A minibinder against nitrogen regulatory protein P-II

The binder covered a largely helical surface of the bacterial nitrogen regulatory protein P-II, where two helical stretches formed a hydrophobic patch with charged and polar residues around its rim. Nothing was measured at the bench: all structures and effects on binding were computed.

Target sequence: MNEIKLHPLKKLEIILQGEHREFATDLLDRAGVKGYTIIGNLSGKGAHGMYEGHLMFNEDDVLIMIIAAVPPSLFDSLLEGFLPFFEAHSGVILVSDIQVGRLVKFMG

Starting binder, 82 residues: DELVELTVVVKLRGNDDNLELEGPSEEIIDDLIVVLYAYPNFLFIFVYDEDGEFLAMFTFLIEGFEDDEEETETFTITVRVR

Predicted starting complex, target first:
Amino acid sequence: MNEIKLHPLKKLEIILQGEHREFATDLLDRAGVKGYTIIGNLSGKGAHGMYEGHLMFNEDDVLIMIIAAVPPSLFDSLLEGFLPFFEAHSGVILVSDIQVGRLVKFMG
Amino acid sequence: DELVELTVVVKLRGNDDNLELEGPSEEIIDDLIVVLYAYPNFLFIFVYDEDGEFLAMFTFLIEGFEDDEEETETFTITVRVR
């Protein structure tokens, strides 16, 4: 009955300007995150915070989303690393509790 | 788990709109690997155990640097070691 195995992880959806892509992926890499997916060329609206995203013309000027499923053990450190950055730059981290079916891809 | 307090001494230089490290970006303190990473106006301190496994990341806003200004900053961080 328990042949399907799902693994609990935290999903991070990190929305920021494309010019900070390498900064964000550097932090994830240094914290041991094994994989993430980047969705580019986003548009959106915030309370003036994400305004520039829908007016941009190149990769550095557009909003991107970085999606990573991370072990709960890494979550607090990653959040503490990113939150101060968003005090000075536009962006947001969306967090959800998820279950994944292929754990090896997200852990080592 | 135990808590370890580290004192990290960092030498920084302002360069126009950037913050740069002056000196080593990696050192060993109390058998922990401490890695420094500068990004405009921020210093990140990464701590790994002796096996290279990630333990913690600390973020500090650094402001007030003039062009070509060099300063030594001291940071006290507390790391949980497994």
């Amino acid at each position: 009955m328990n042949e399907i195995k799902l693994h609990p992880l935290k999903k991070l959806e990190i929305i920021l300007q494309g010019e900070h892509r390498e900064f964000a992926t550097d932090l994830l890499d240094r914290a041991g995150v094994k994989g993430y997916t980047i969705i580019g060329n986003l548009s959106g609206k915030g309370a003036h915070g994400m305004y520039e995203g829908h007016l941009m013309f190149n990769e550095d000027d557009v909003l991107i989303m970085i999606i990573a499923a991370v072990p709960p053990s890494l979550f607090d450190s990653l959040l503490e690393g990113f939150l101060p950055f968003f005090e000075a730059h536009s962006g947001v981290i969306l967090v959800s509790d998820i279950q994944v079916g292929r754990l090896v891809k997200f852990m080592g | 788990d135990e808590l370890v307090e580290l004192t990290v001494v960092v030498k920084l230089r302002g360069n126009d709109d950037n913050l740069e490290l002056e000196g080593p970006s990696e050192e060993i303190i109390d058998d922990l690997i401490v890695v420094l990473y500068a990004y405009p106006n921020f210093l990140f301190i990464f701590v790994y155990d002796e096996d290279g496994e990630f333990l913690a990341m600390f973020t500090f806003l650094i402001e007030g640097f003039e062009d070509d200004e060099e300063e030594t900053e001291t940071f006290t961080i507390t790391v949980r070691v497994r």

The binder laid three strands across this patch. One carried Y37 and Y39, which faced the target from H20 to R30 and also reached its F85. The next carried F42, F44, F46 and Y48, a row running from target P84 and F85, over F23 and L27, to R30. The third set binder M57 and T59 near target G81, with binder F54 joining in from the preceding loop. Each mutant was compared with the parent sequence, meaning the best design at that point.

1. Once F42Q+F46E was made, the binder was predicted to grip the target far more loosely than the parent sequence did. Binder F42 had rested on target P84, F85 and A88, and binder F46 on target L27 and R30; the mutant could not be placed reliably. Polar groups probably suited this greasy surface poorly, though neither mutation could be blamed alone.

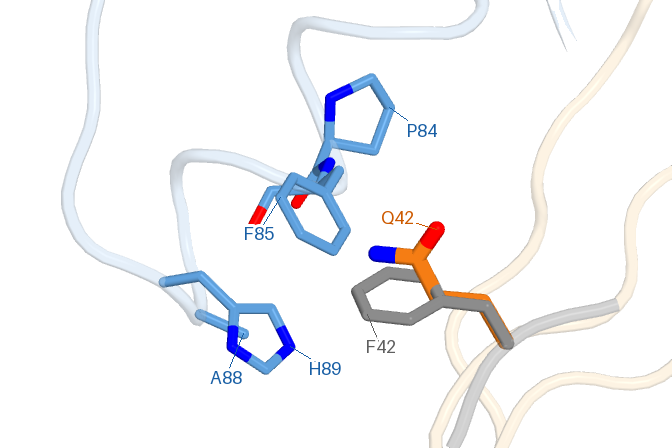
F42Q, overlaid on the parent's pose beside target P84, F85, A88 and H89, with the old side chain gray, the new one orange and target residues blue. The close-ups each come from a single predicted structure, whose polar contacts are dashed; a bond that most other predictions lack is treated as absent in the text.

2. The F42L mutant was predicted to be about as able to bind as the parent sequence. Leucine kept the contact with target F85 but gave up P84 and A88, while binder T59 gained packing against target G81. A smaller hydrophobic residue apparently sufficed here, but the mutation was not adopted on its own.

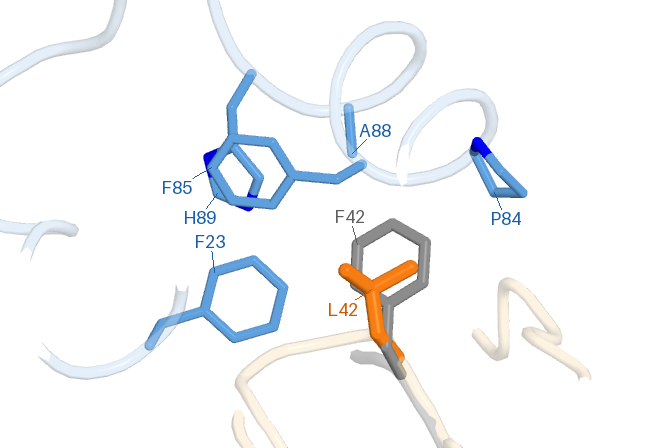
F42L among target F23, P84, F85, A88 and H89.

3. Next came Y48F, which greatly worsened computed binding. Binder Y48 had lain against target R30 and hydrogen-bonded to its backbone, and with phenylalanine no dependable binding mode emerged. Since only the hydroxyl had been removed, that bond probably helped to fix this end of the strand on the target.

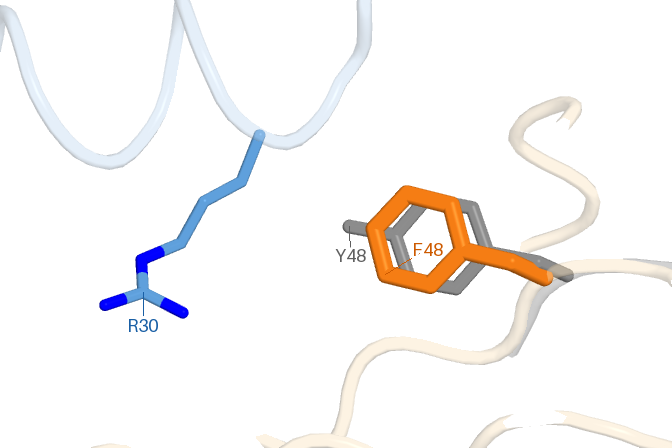
Y48F beside target R30.

4. Swapped into the parent sequence, F46K+Y48Q severely impaired predicted binding. The rings that had covered target L27 and R30 were gone, and the binder's position became uncertain. Lysine may have been repelled by the target arginine, and glutamine may have fallen short of its backbone, but the two effects were not separated.

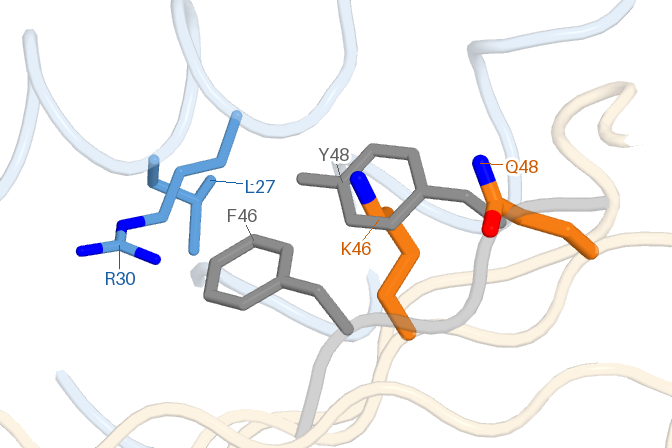
F46K+Y48Q with target L27 and R30.

5. With Y48D in place, the modelled grip was far looser than that of the parent sequence. An aspartate might in principle have paired with target R30, yet no convincing complex formed. As with phenylalanine, the likely explanation was that this position needed tyrosine's combination of a ring for packing and a hydroxyl held out to the target backbone.

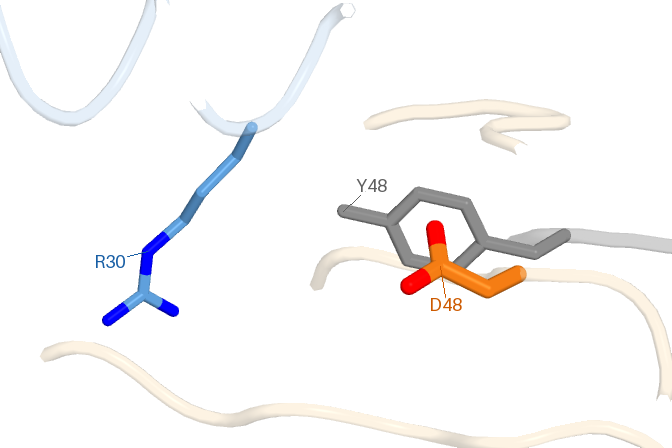
Y48D next to target R30.

6. The F42L+F44Y mutant was predicted to be better able to bind. Binder L42 again touched only target F85. Binder Y44 kept the old ring's packing on target F23 and L27, and now also reached target G81 and hydrogen-bonded to its backbone. Because F42L alone had been neutral, the gain probably came from the tyrosine, whose hydroxyl could exploit the accessible backbone of a glycine. Both mutations entered the parent sequence.

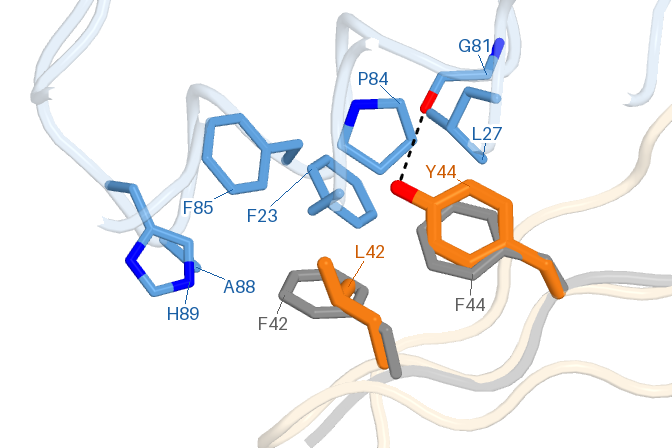
F42L+F44Y with target F23, L27, G81, P84 and F85.

7. Then came D1S+Y37E, which made predicted binding much worse. Binder D1 had made no lasting contact, whereas binder Y37 had spread over target F23, D26, L27 and R30 and hydrogen-bonded to D26. The mutant had no trustworthy placement. Putting a carboxylate beside target D26 seemed the likelier cause, although Y37E was not tested alone.

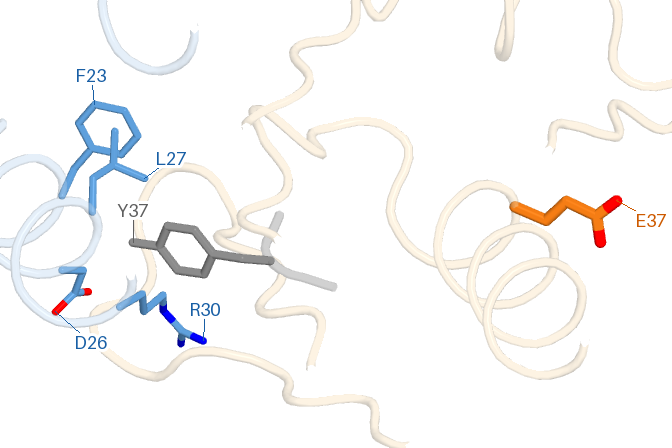
Y37E, overlaid on the parent's pose, with target F23, D26, L27 and R30.

8. Introduced into the parent sequence, V35S strongly boosted computed binding. The valine, on the same binder strand as Y37, had only grazed target R30, whereas serine formed a hydrogen bond with it. A small hydroxyl-bearing side chain plausibly made a better neighbour for the arginine than a branched hydrocarbon did. V35S was carried forward.

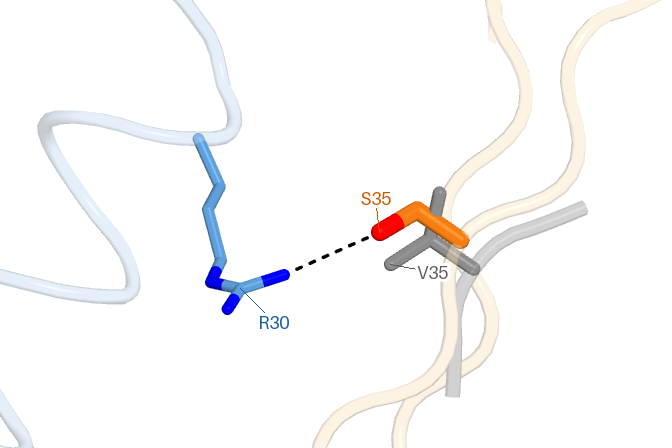
V35S beside target R30.

9. Once Y39F+L42Q was made, the binder was expected to hold the target far more loosely. Binder F39 still lay on target F23 and F85 but lost the tyrosine's packing and hydrogen bond with target H20. Binder Q42 stayed against target P84 and bonded to its backbone, but lost the leucine's contact with target F85. The new bond evidently did not offset the losses, and either mutation could have been responsible.

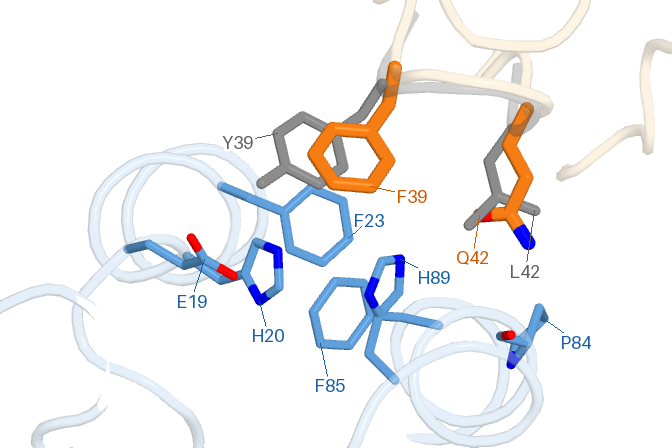
Y39F+L42Q with target H20, F23, P84 and F85.

10. The P40E mutant was modelled as better able to bind. The proline, in the binder loop just after Y39, had made no persistent contact, while glutamate reached out to hydrogen-bond with target H89. That bond at the rim may have helped, as may freeing the loop from proline's restricted backbone. P40E joined the parent sequence.

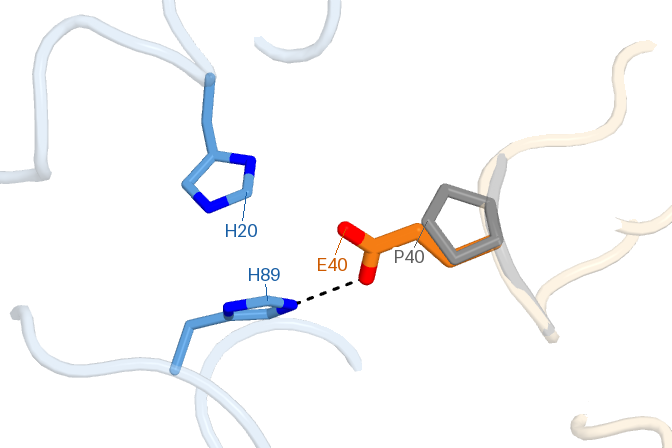
P40E near target H20 and H89.

11. The next mutation, F46G, worsened predicted binding. Glycine left nothing to lie against target L27 and R30, and the neighbours shifted. Binder Y37 lost target L27; binder M57 traded target L78 and G81 for L27 and a hydrogen bond from its own backbone to target S77; binder T59 picked up target G81. These adjustments apparently could not replace the ring.

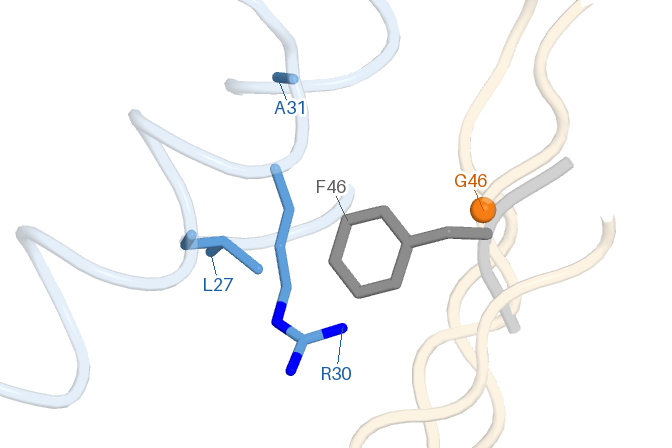
F46G with target L27, R30 and A31.

12. Placed in the parent sequence, Y37R+E40G scarcely altered computed binding and was not kept. Binder R37 gave up the tyrosine's contacts with target L27 and R30, but still touched F23 and D26 and formed salt bridges with target E22 and D26. Binder G40 lost the bond to target H89. Elsewhere, binder M57 gained target L27, and binder T59 bonded to the backbone of target E80. Gains and losses may have cancelled, or each may have been small.

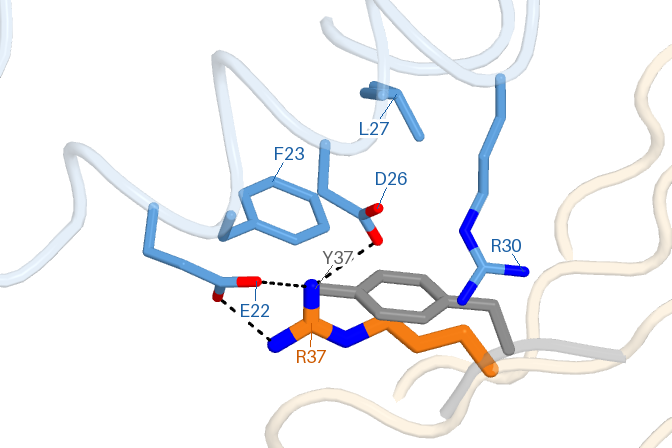
Y37R among target E22, F23, D26, L27 and R30.

13. After F46R+F54L, the predicted grip was far weaker than that of the parent sequence. Binder F46 had covered target L27 and R30, and binder F54 had sat on target A31, L74 and S77; no reliable arrangement was found for the mutant. Arginine facing arginine was a plausible liability, but the smaller side chain at binder position 54 could also have contributed.

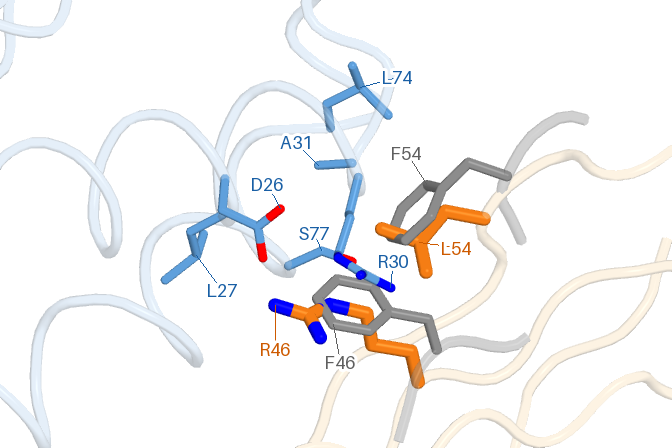
F46R+F54L with target L27, R30, A31, L74 and S77.

14. The F46Q mutant was predicted to be less able to bind. Glutamine stayed against target R30 and hydrogen-bonded to it, but let go of target L27. Binder M57 gained target L27 and lost G81, which binder T59 picked up, and binder Y37 lost target F23. A polar bond seemed a poor exchange for hydrophobic cover here.

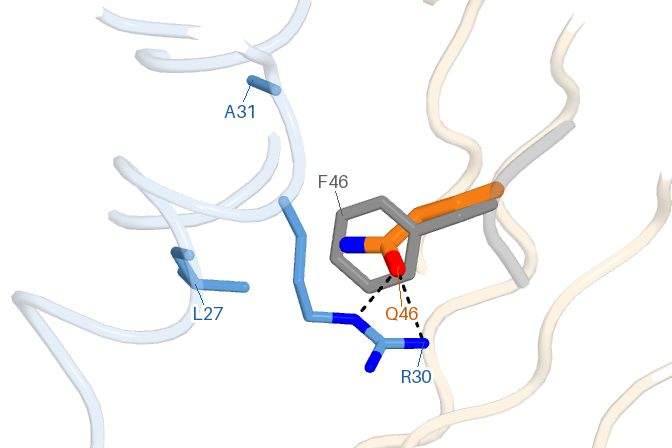
F46Q beside target L27, R30 and A31.

15. At the same position came F46W, which sharply worsened modelled binding. Tryptophan kept target L27 and R30 and added A31, but binder Y37 lost target L27 and binder M57 lost target L78. The larger ring may have crowded its neighbours, although these modest changes did not explain so large a drop.

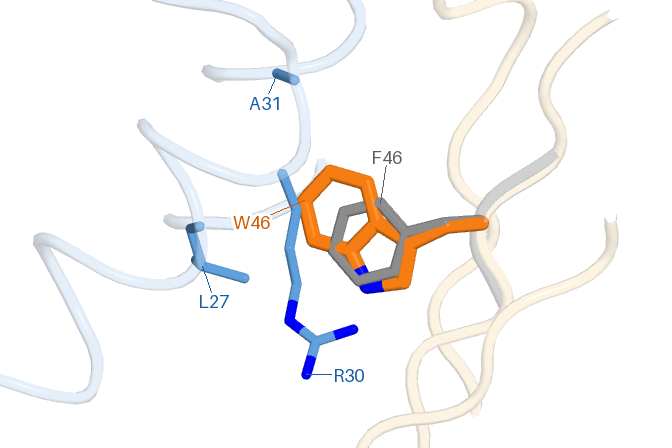
F46W with target L27, R30 and A31.

16. Swapped in alone, Y37R left predicted binding essentially unchanged and was not adopted. Salt bridges to target E22 and D26 replaced the tyrosine's broad packing and hydrogen bond, apparently an even trade at this acidic edge. Since the outcome had been similar with E40G included, the bond to target H89 looked dispensable, at least alongside binder R37, and P40E may have helped partly by removing proline.

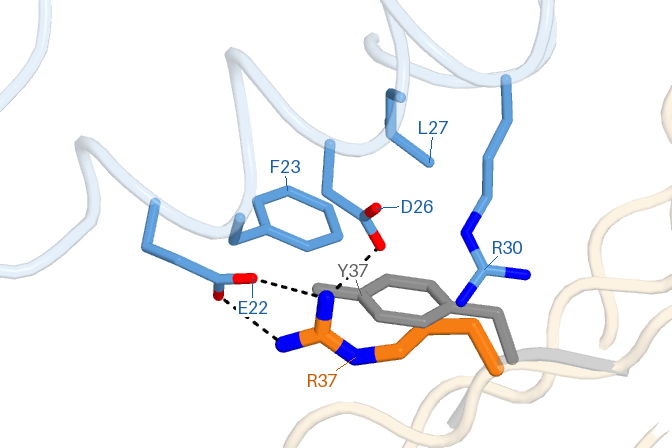
Y37R with target E22, F23, D26, L27 and R30.

17. Once M57S was made, the binder was expected to grip about as tightly as the parent sequence did. Methionine had lain along target S77, L78 and G81, while serine only brushed target S77 and E80. The methionine's packing therefore seemed to contribute little, and the parent sequence stayed as it was.

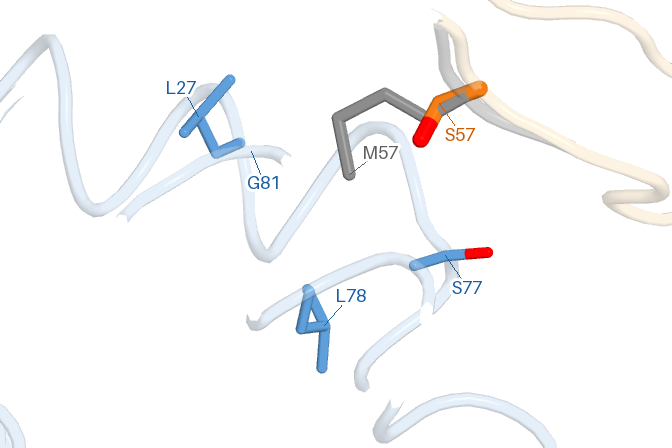
M57S near target L27, S77, L78 and G81.

The best design overall carried V35S+P40E+F42L+F44Y. It was predicted to bind far better than the starting binder, and its interface was modelled with confidence.

Final binder: DELVELTVVVKLRGNDDNLELEGPSEEIIDDLIVSLYAYENLLYIFVYDEDGEFLAMFTFLIEGFEDDEEETETFTITVRVR

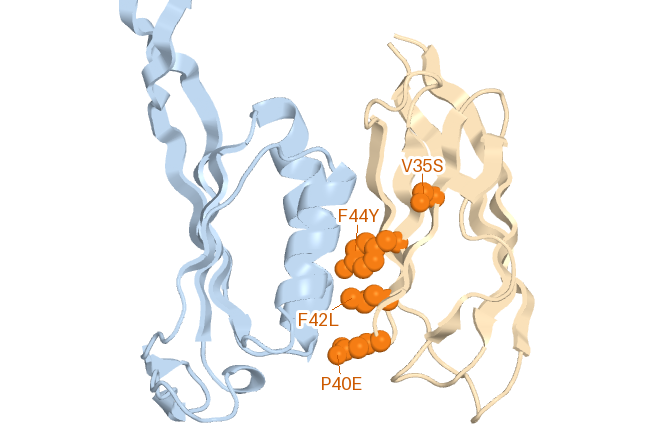
The final complex, with the target pale blue, the binder pale orange and the side chains that differ from the start as orange spheres.

For this target, the predictions favored an aromatic face over the hydrophobic patch, with hydroxyl groups placed to meet polar partners. Tyrosines at binder positions 44 and 48 bonded to the target backbone at G81 and R30, respectively, and both appeared preferable to phenylalanine. Between them, position 46 did best with phenylalanine over target L27: glycine, glutamine and tryptophan each lowered predicted binding. At the rim, the predictions favored serine at binder position 35, facing target R30, and glutamate over proline at position 40, though perhaps not solely for its bond to target H89.

Other binder positions had more latitude. Position 37 accepted tyrosine or arginine, position 42 phenylalanine or leucine, and position 57 methionine or serine. Binder Y39 and F54 seemed worth keeping, although each was changed only in a double mutant. With the same caveat, the predictions argued against an acid at binder position 37, glutamine at 42 and either charge at 46. The clearest things to avoid were removing the hydroxyl of binder Y48 and shrinking or enlarging binder F46.